Side-chain replacements in a nanobody against a bacterial STAS/SEC14 domain-containing protein

The surface that the nanobody covers on its target, a bacterial STAS/SEC14 domain-containing protein, is mostly helical. One stretch is rich in acidic side chains, and a neighbouring stretch mixes aliphatic residues with polar ones. All structures and binding outcomes here are computed predictions, with no affinity measurements behind them.

Target sequence: MLEHGSFSMEINAQTLIIRCYGAWNIQTVIRMCQEYKEHVNSISDSPWACLVDFTQWELSTPEMWEHIDELNEWGNANNQKFEAVVCSLSIQKHLMEISHDVLTNVDARFFDNLTQAYEWLDEVGVYQQ

Starting nanobody: EVQLVESGGGLVQTGGSLRLSCTASGSISSFRGMGWYRQVPGTQYELVAGITSRGKIAYEDSVKGRFTISRDNAKNTLYLQMNSLKPEDTGMYYCAGVRGGVYKWSWGQGTQVTVSS

Folding the sequences together gives this model.
């Protein structure tokens, strides 16, 4: 079944940056969760962060959020300490707030723009500007 | 397990109003998030309006100012007041939510909303 929407990932210091594009179907969600863990494995021996860039993301199938809850529990158990989220839509923020309930060991914050998110991650020592 | 049952859909002309109700078989105060989703023909489901356990409310941009989500915890009912309806609002509307301590979302069967021009 064909994927819809896309993403990219990169590591900067101890931060995984995920850039999300368009509207996702479940195939894109599943591949994202797999690649997320593959990237994080290189940094997960120490405290790490995720930056979620939703500025060009629309939304996803609702089944995504079951997968995200599992991924967040994995991050919680594997040294995640910070998460920064930049949303373009209030619905995106709403769904992420619900998913963040699973992140009991993570300082999760929302920012108005990427510059503010980068500044915070640099301030807490997981991102190099 | 909490069951969700929607009602209030129907056929309405452009500019009209509908009120959707979603009745839960148990306490809705235990949901960490609830909302109304719609499936527009030819697209994926989208969240139209949501409410968290703390009462934070969010709307999709295209319905903001026209739709109002609310809940009545005593009646275990979630509502969606839909005003100034447009043909683009046509779709199957689902009540959905996720309880604290679990990952699996509860979904209703859906109620059809059709807005004619």

Residues are numbered sequentially along each chain, not by an antibody scheme. Each mutant is built on the current lead, initially the starting nanobody, and is compared with it.

(1) S53G removes the side chain of a CDR2 serine that has no persistent contact with the target. The replacement is predicted to make the nanobody a better binder and is carried forward. Gly53 makes no lasting contact either, but binder Glu60 now rests against target Ile91. The effect may be indirect, with glycine letting the loop settle differently.

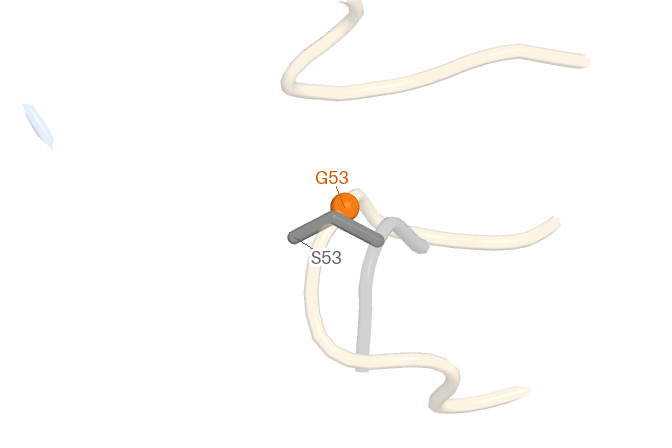
Close-up of S53G, with no target residue near enough to draw; in the close-ups the old side chain is gray, the new one orange and target residues blue. Dashes in these pictures mark polar contacts in a single prediction; only those that persist from model to model count as bonds in the text.

(2) V98I lengthens a CDR3 valine that only grazes target Ile98. The computed effect on binding is essentially nothing, and the current lead stays. The isoleucine grazes the same residue, so one extra carbon apparently adds no useful contact.

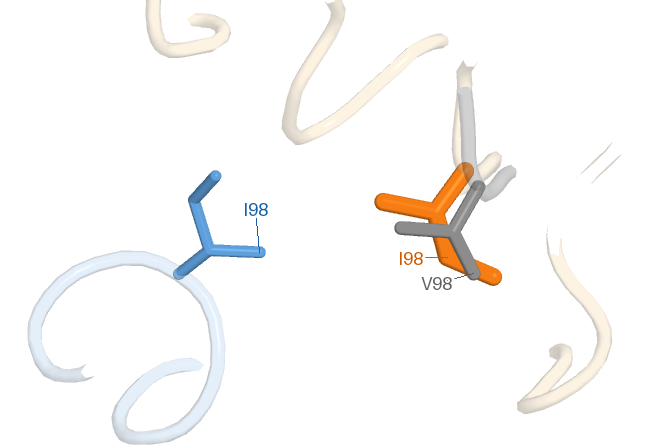
V98I shown with target Ile98.

(3) T52I replaces a CDR2 threonine in light contact with target His94 and Ile98. It probably impairs binding severely and is dropped. The mutant cannot be placed on the target with confidence. Isoleucine may be too large here, or the loop may need the threonine hydroxyl; the faint original contacts do not settle the matter.

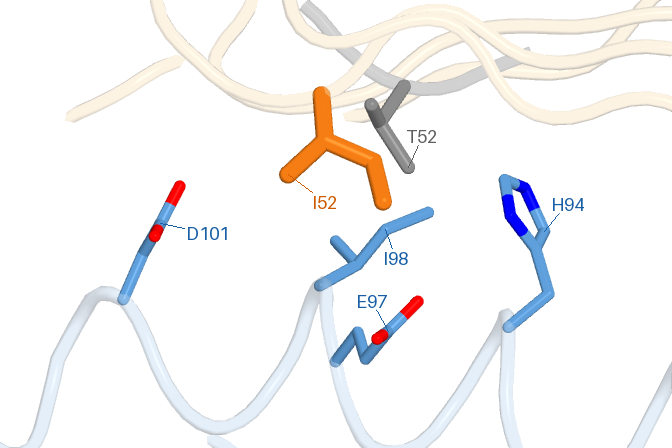
T52I with target His94, Glu97, Ile98 and Asp101.

(4) K104R exchanges one basic residue for another in CDR3, where the lysine brushes target Glu66. Predicted binding strength seems level with that of the current lead, which is retained. Arginine brushes Glu66 too, and binder Gln44 recovers a hydrogen bond to the backbone of target Trp24 that the starting design also makes. Either positive side chain appears to suit this acidic neighbour.

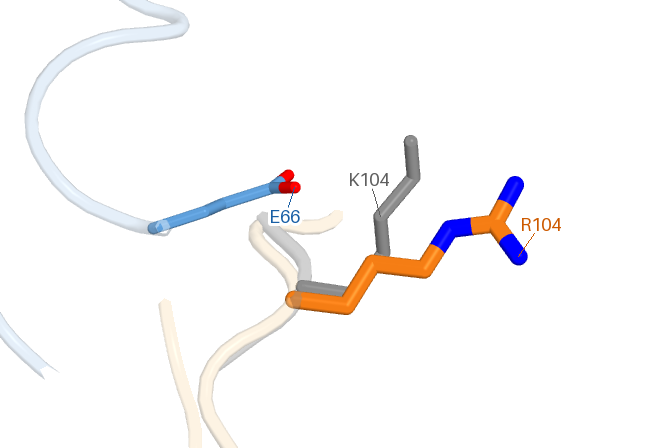
K104R beside target Glu66.

(5) R32S shortens a CDR1 arginine that forms a salt bridge with target Asp69, hydrogen-bonds to the backbone of target Ile98 and lies against target Asp101. Following the replacement, modelled binding is greatly reduced, and the mutant is discarded. No reliable binding position emerges. Serine presumably lacks both the reach and the charge to link the acidic stretch to its neighbour.

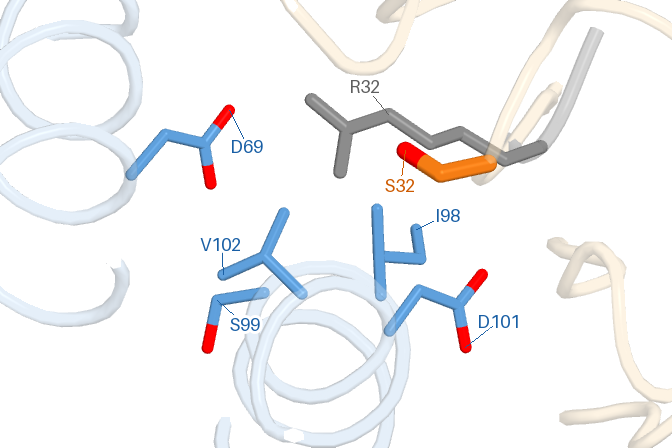
R32S with target Asp69, Ile98, Ser99, Asp101 and Val102.

(6) I51T puts a smaller, polar residue in place of a CDR2 isoleucine at the fringe of target His94. Per the model, it probably lowers affinity, so Ile51 stays. Threonine keeps the same marginal contact, which leaves the loss unexplained at the interface. Isoleucine at this position commonly faces the nanobody core and may support the loop.

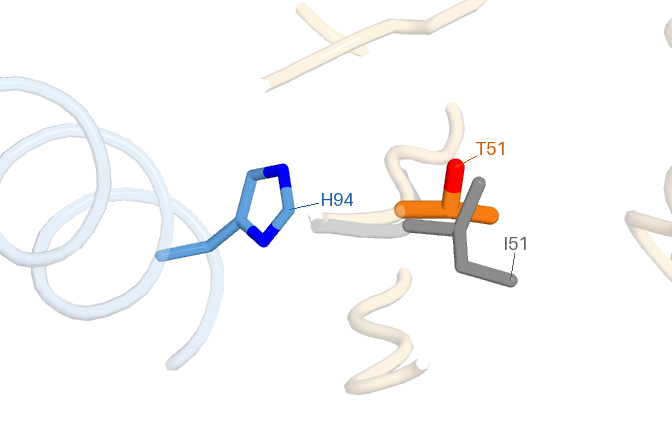
I51T next to target His94.

(7) Y103E replaces a CDR3 tyrosine that lies across target Asp69, Glu70 and Glu73 and hydrogen-bonds to Glu73. Against the current lead, it is predicted to leave the nanobody a far poorer binder and is not kept. The modelled complex has no dependable arrangement. The likely cause is that a broad ring is lost while a negative charge is introduced among the target's carboxylates.

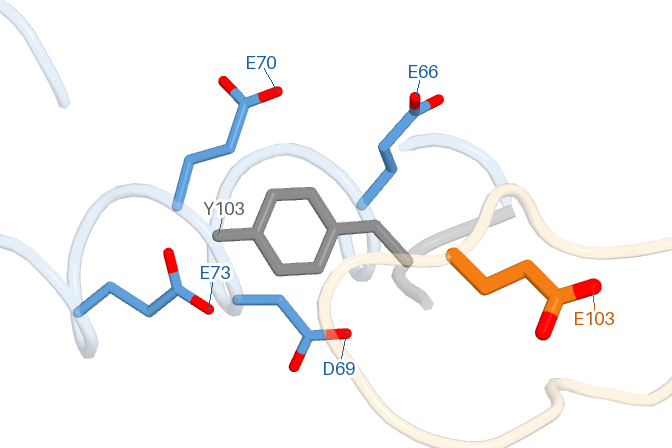
Y103E with target Glu66, Asp69, Glu70 and Glu73.

(8) R32N substitutes an amide for the CDR1 arginine that engages target Asp69, Asp101 and the Ile98 backbone. Its predicted effect is to reduce binding sharply, and Arg32 remains. As with serine, the placement on the target is uncertain. Asparagine can donate hydrogen bonds, but the two results suggest that a short, neutral residue cannot stand in for a long, positive one.

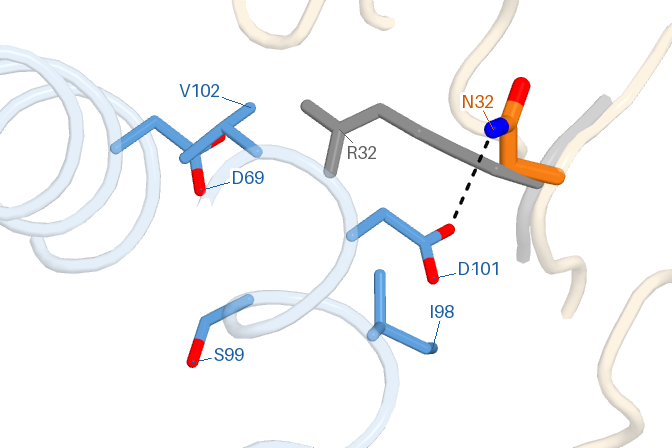
R32N with target Asp69, Ile98, Ser99, Asp101 and Val102.

(9) Y103F removes only the hydroxyl from the CDR3 tyrosine that covers target Asp69, Glu70 and Glu73 and hydrogen-bonds to the last of these. The modelling indicates that it probably improves binding, and the mutant becomes the current lead. Phenylalanine gives up the hydrogen bond, keeps the packing and also reaches target Val102. The ring seems to be what matters, since even acidic side chains offer methylene groups for it to lie on.

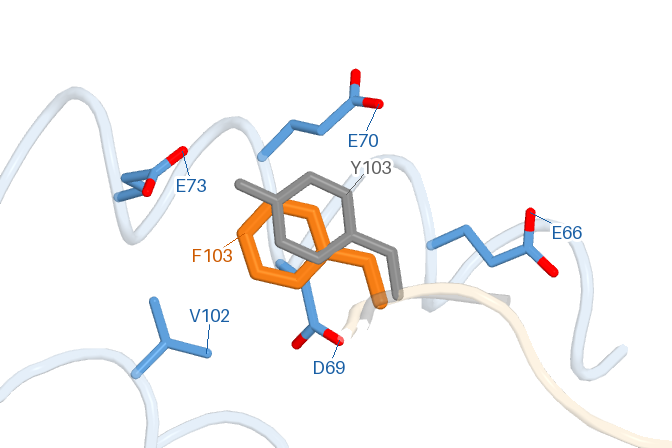
Y103F with target Glu66, Asp69, Glu70, Glu73 and Val102.

(10) A58P introduces proline at a CDR2 alanine that sits against target His94. Predicted binding strength is far lower than for the current lead, and the replacement is dropped. The mutant finds no well-defined position on the target. Proline restricts the backbone and removes its amide hydrogen, which could distort the strand where adjacent binder Tyr59 makes a backbone hydrogen bond to target Ser90.

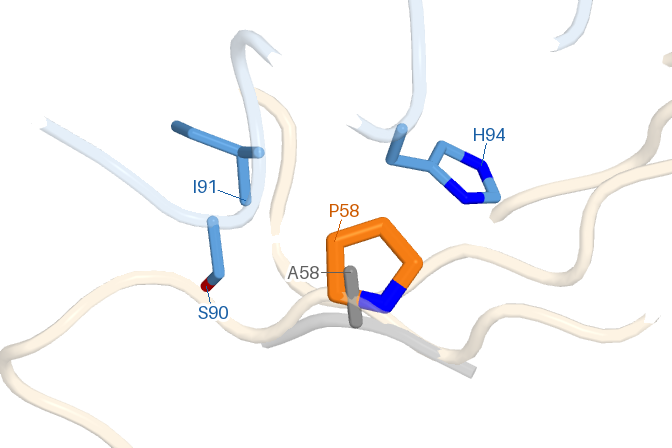
A58P laid onto the earlier design's pose, with target Ser90, Ile91 and His94.

(11) K104Y places a neutral aromatic residue at the CDR3 lysine that lightly touches target Glu66. With this replacement, computed binding falls steeply, so the lysine stays. No trustworthy complex is obtained. Because arginine is tolerated, the position probably needs positive charge, a flexible side chain or both, however modest the contact looks.

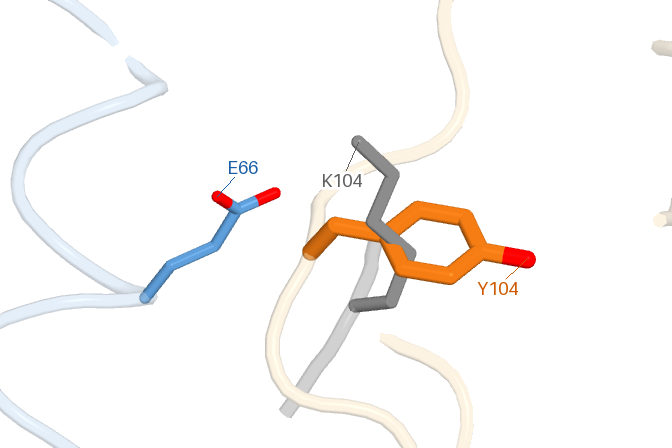
K104Y beside target Glu66.

(12) G100Y adds a large side chain at a CDR3 glycine that has no consistent target contact. Per the model, it probably boosts affinity, and it joins the current lead. Tyr100 just reaches target Asp101. That contact alone hardly explains the gain, and replacing glycine may also make the loop less floppy.

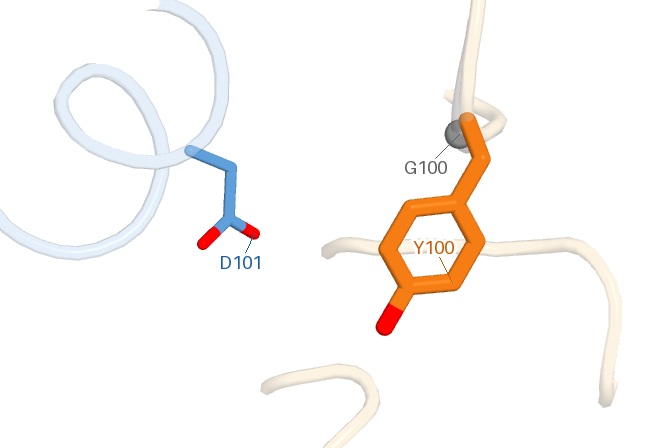
G100Y near target Asp101.

(13) W105Y reduces the ring of a CDR3 tryptophan that, in the current lead, loosely contacts target Trp65, Glu66, Leu95 and Ile98. The mutant is predicted to be a poorer binder and is set aside. Tyrosine rests on target Trp65 and makes a backbone hydrogen bond to Glu66, but contacts with Leu95 and Ile98 are no longer seen. The larger indole may be better able to span this hydrophobic patch.

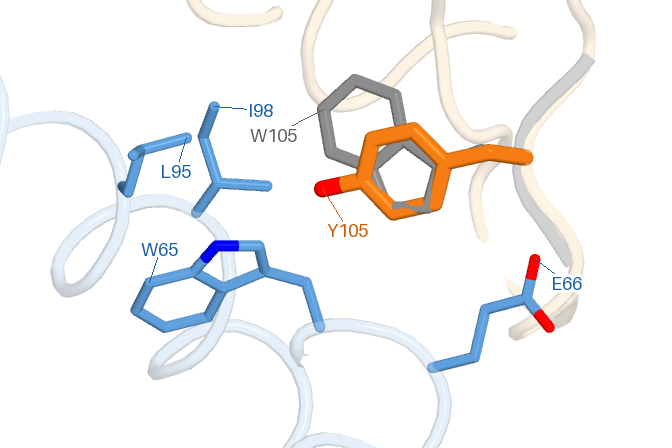
W105Y with target Trp65, Glu66, Leu95 and Ile98.

(14) V102I enlarges a CDR3 valine that skims target Asp69. It does essentially nothing to predicted binding and is not adopted here. Isoleucine skims the same aspartate, consistent with a peripheral position that accepts either branched side chain.

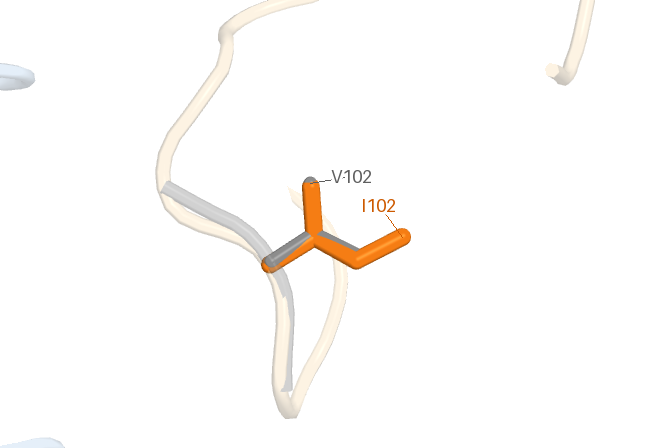
Close-up of V102I, with no target residue near enough to draw.

(15) M34I/K56S/V102I combines three replacements. In the binder, Met34 of CDR1 has no stable target contact, Lys56 of CDR2 forms a salt bridge with target Glu97, and Val102 of CDR3 skims target Asp69. Together they probably improve binding, and all three are carried forward. Ile34 stays clear of the target, Ser56 only brushes target His94 and Glu97, and Ile102 still skims Asp69. Binder Arg54 gains a salt bridge with target Asp101, binder Arg32 settles against that same aspartate, and binder Leu47 meets target His94, while binder Tyr37 loses contact with target Pro62. No single replacement can be credited, although V102I alone is neutral in the predictions and the Lys56 salt bridge appears dispensable in this combination.

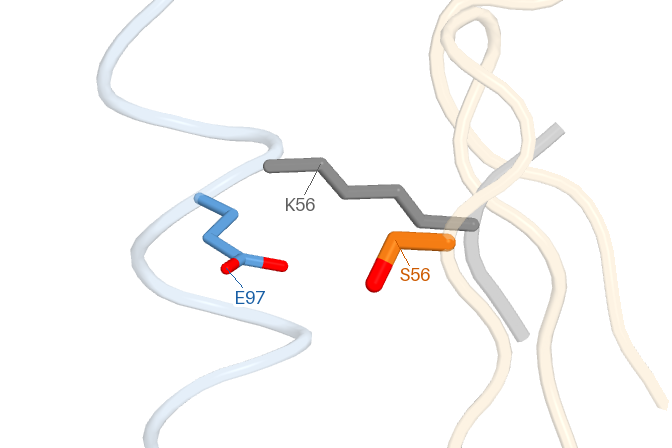
The K56S replacement with target Glu97.

(16) V98M places a longer, unbranched side chain at the CDR3 valine that grazes target Ile98. Predicted binding strength is higher than for the current lead, and the mutant takes its place. Met98 fits against target Trp65, Glu66 and Ile98. Elsewhere, binder Tyr37, Ala58 and Tyr100 gain packing with target Pro62, Ser90 and Asp101, respectively. Binder Gln44 loses a hydrogen bond to the target Thr61 backbone, and the new Leu47 and Arg54 contacts from the previous mutant disappear. Since isoleucine makes no predicted difference, the benefit probably comes from methionine's reach and flexibility rather than from hydrophobicity alone.

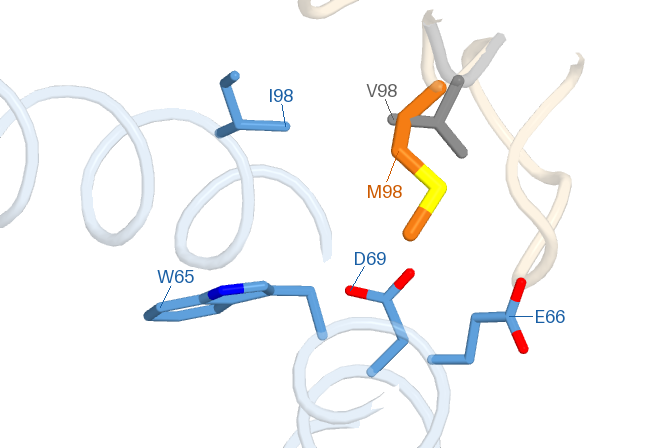
V98M with target Trp65, Glu66, Asp69 and Ile98.

(17) F103G deletes the CDR3 ring that covers target Asp69, Glu70, Glu73 and Val102. Following the replacement, modelled binding is reduced, and Phe103 is kept. Glycine makes only glancing contact with target Glu66 and Asp69, and renewed contact between binder Leu47 and target His94 does not compensate. Lost ring packing is the likely cause. The penalty is milder than for glutamate, which fits an added charge repulsion there, though the two mutants are made on different leads.

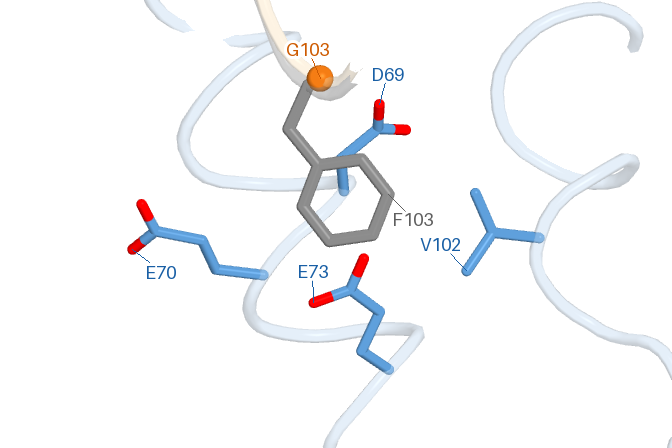
F103G with target Asp69, Glu70, Glu73 and Val102.

The best design overall is the mutant from paragraph 16, which carries M34I/S53G/K56S/V98M/G100Y/V102I/Y103F. It is predicted to bind far better than the starting nanobody, and its interface is modelled with confidence.

Final nanobody: EVQLVESGGGLVQTGGSLRLSCTASGSISSFRGIGWYRQVPGTQYELVAGITGRGSIAYEDSVKGRFTISRDNAKNTLYLQMNSLKPEDTGMYYCAGMRYGIFKWSWGQGTQVTVSS

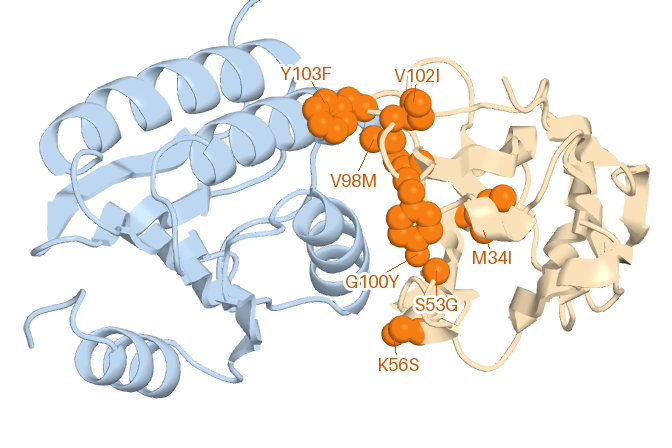
The whole final complex, with the target pale blue, the binder pale orange and the side chains that differ from the start as orange spheres.

On this target, the predictions favor a binder that meets the acidic stretch with both positive charge and nonpolar surface. Binder position 32 needs the reach and charge of arginine, which pairs with target Asp69 and bonds to the Ile98 backbone. Position 104 accepts lysine or arginine, and in the final design its lysine forms a salt bridge with target Glu66. Position 103 calls for an aromatic ring over target Asp69, Glu70 and Glu73, preferably phenylalanine.

The hydrophobic patch of target Trp65, Leu95 and Ile98 is best served by a flexible methionine at binder position 98 and tryptophan at 105, while tyrosine is favored over glycine at 100, near target Asp101. The framework completes the interface, with binder Tyr37, Tyr45 and Trp107 on target Pro62 and binder Leu47 on target Ile91 and Leu95, although these positions are untested. In CDR2, the predictions favor glycine at 53 and keeping Ile51, Thr52 and Ala58.

The replacements to avoid, by the same predictions, are short neutral residues at binder position 32, glutamate or glycine at 103, tyrosine at 104 or 105, threonine at 51, isoleucine at 52 and proline at 58. Several of these positions make only faint contact with the target, so a light contact is no assurance that a residue can be freely replaced.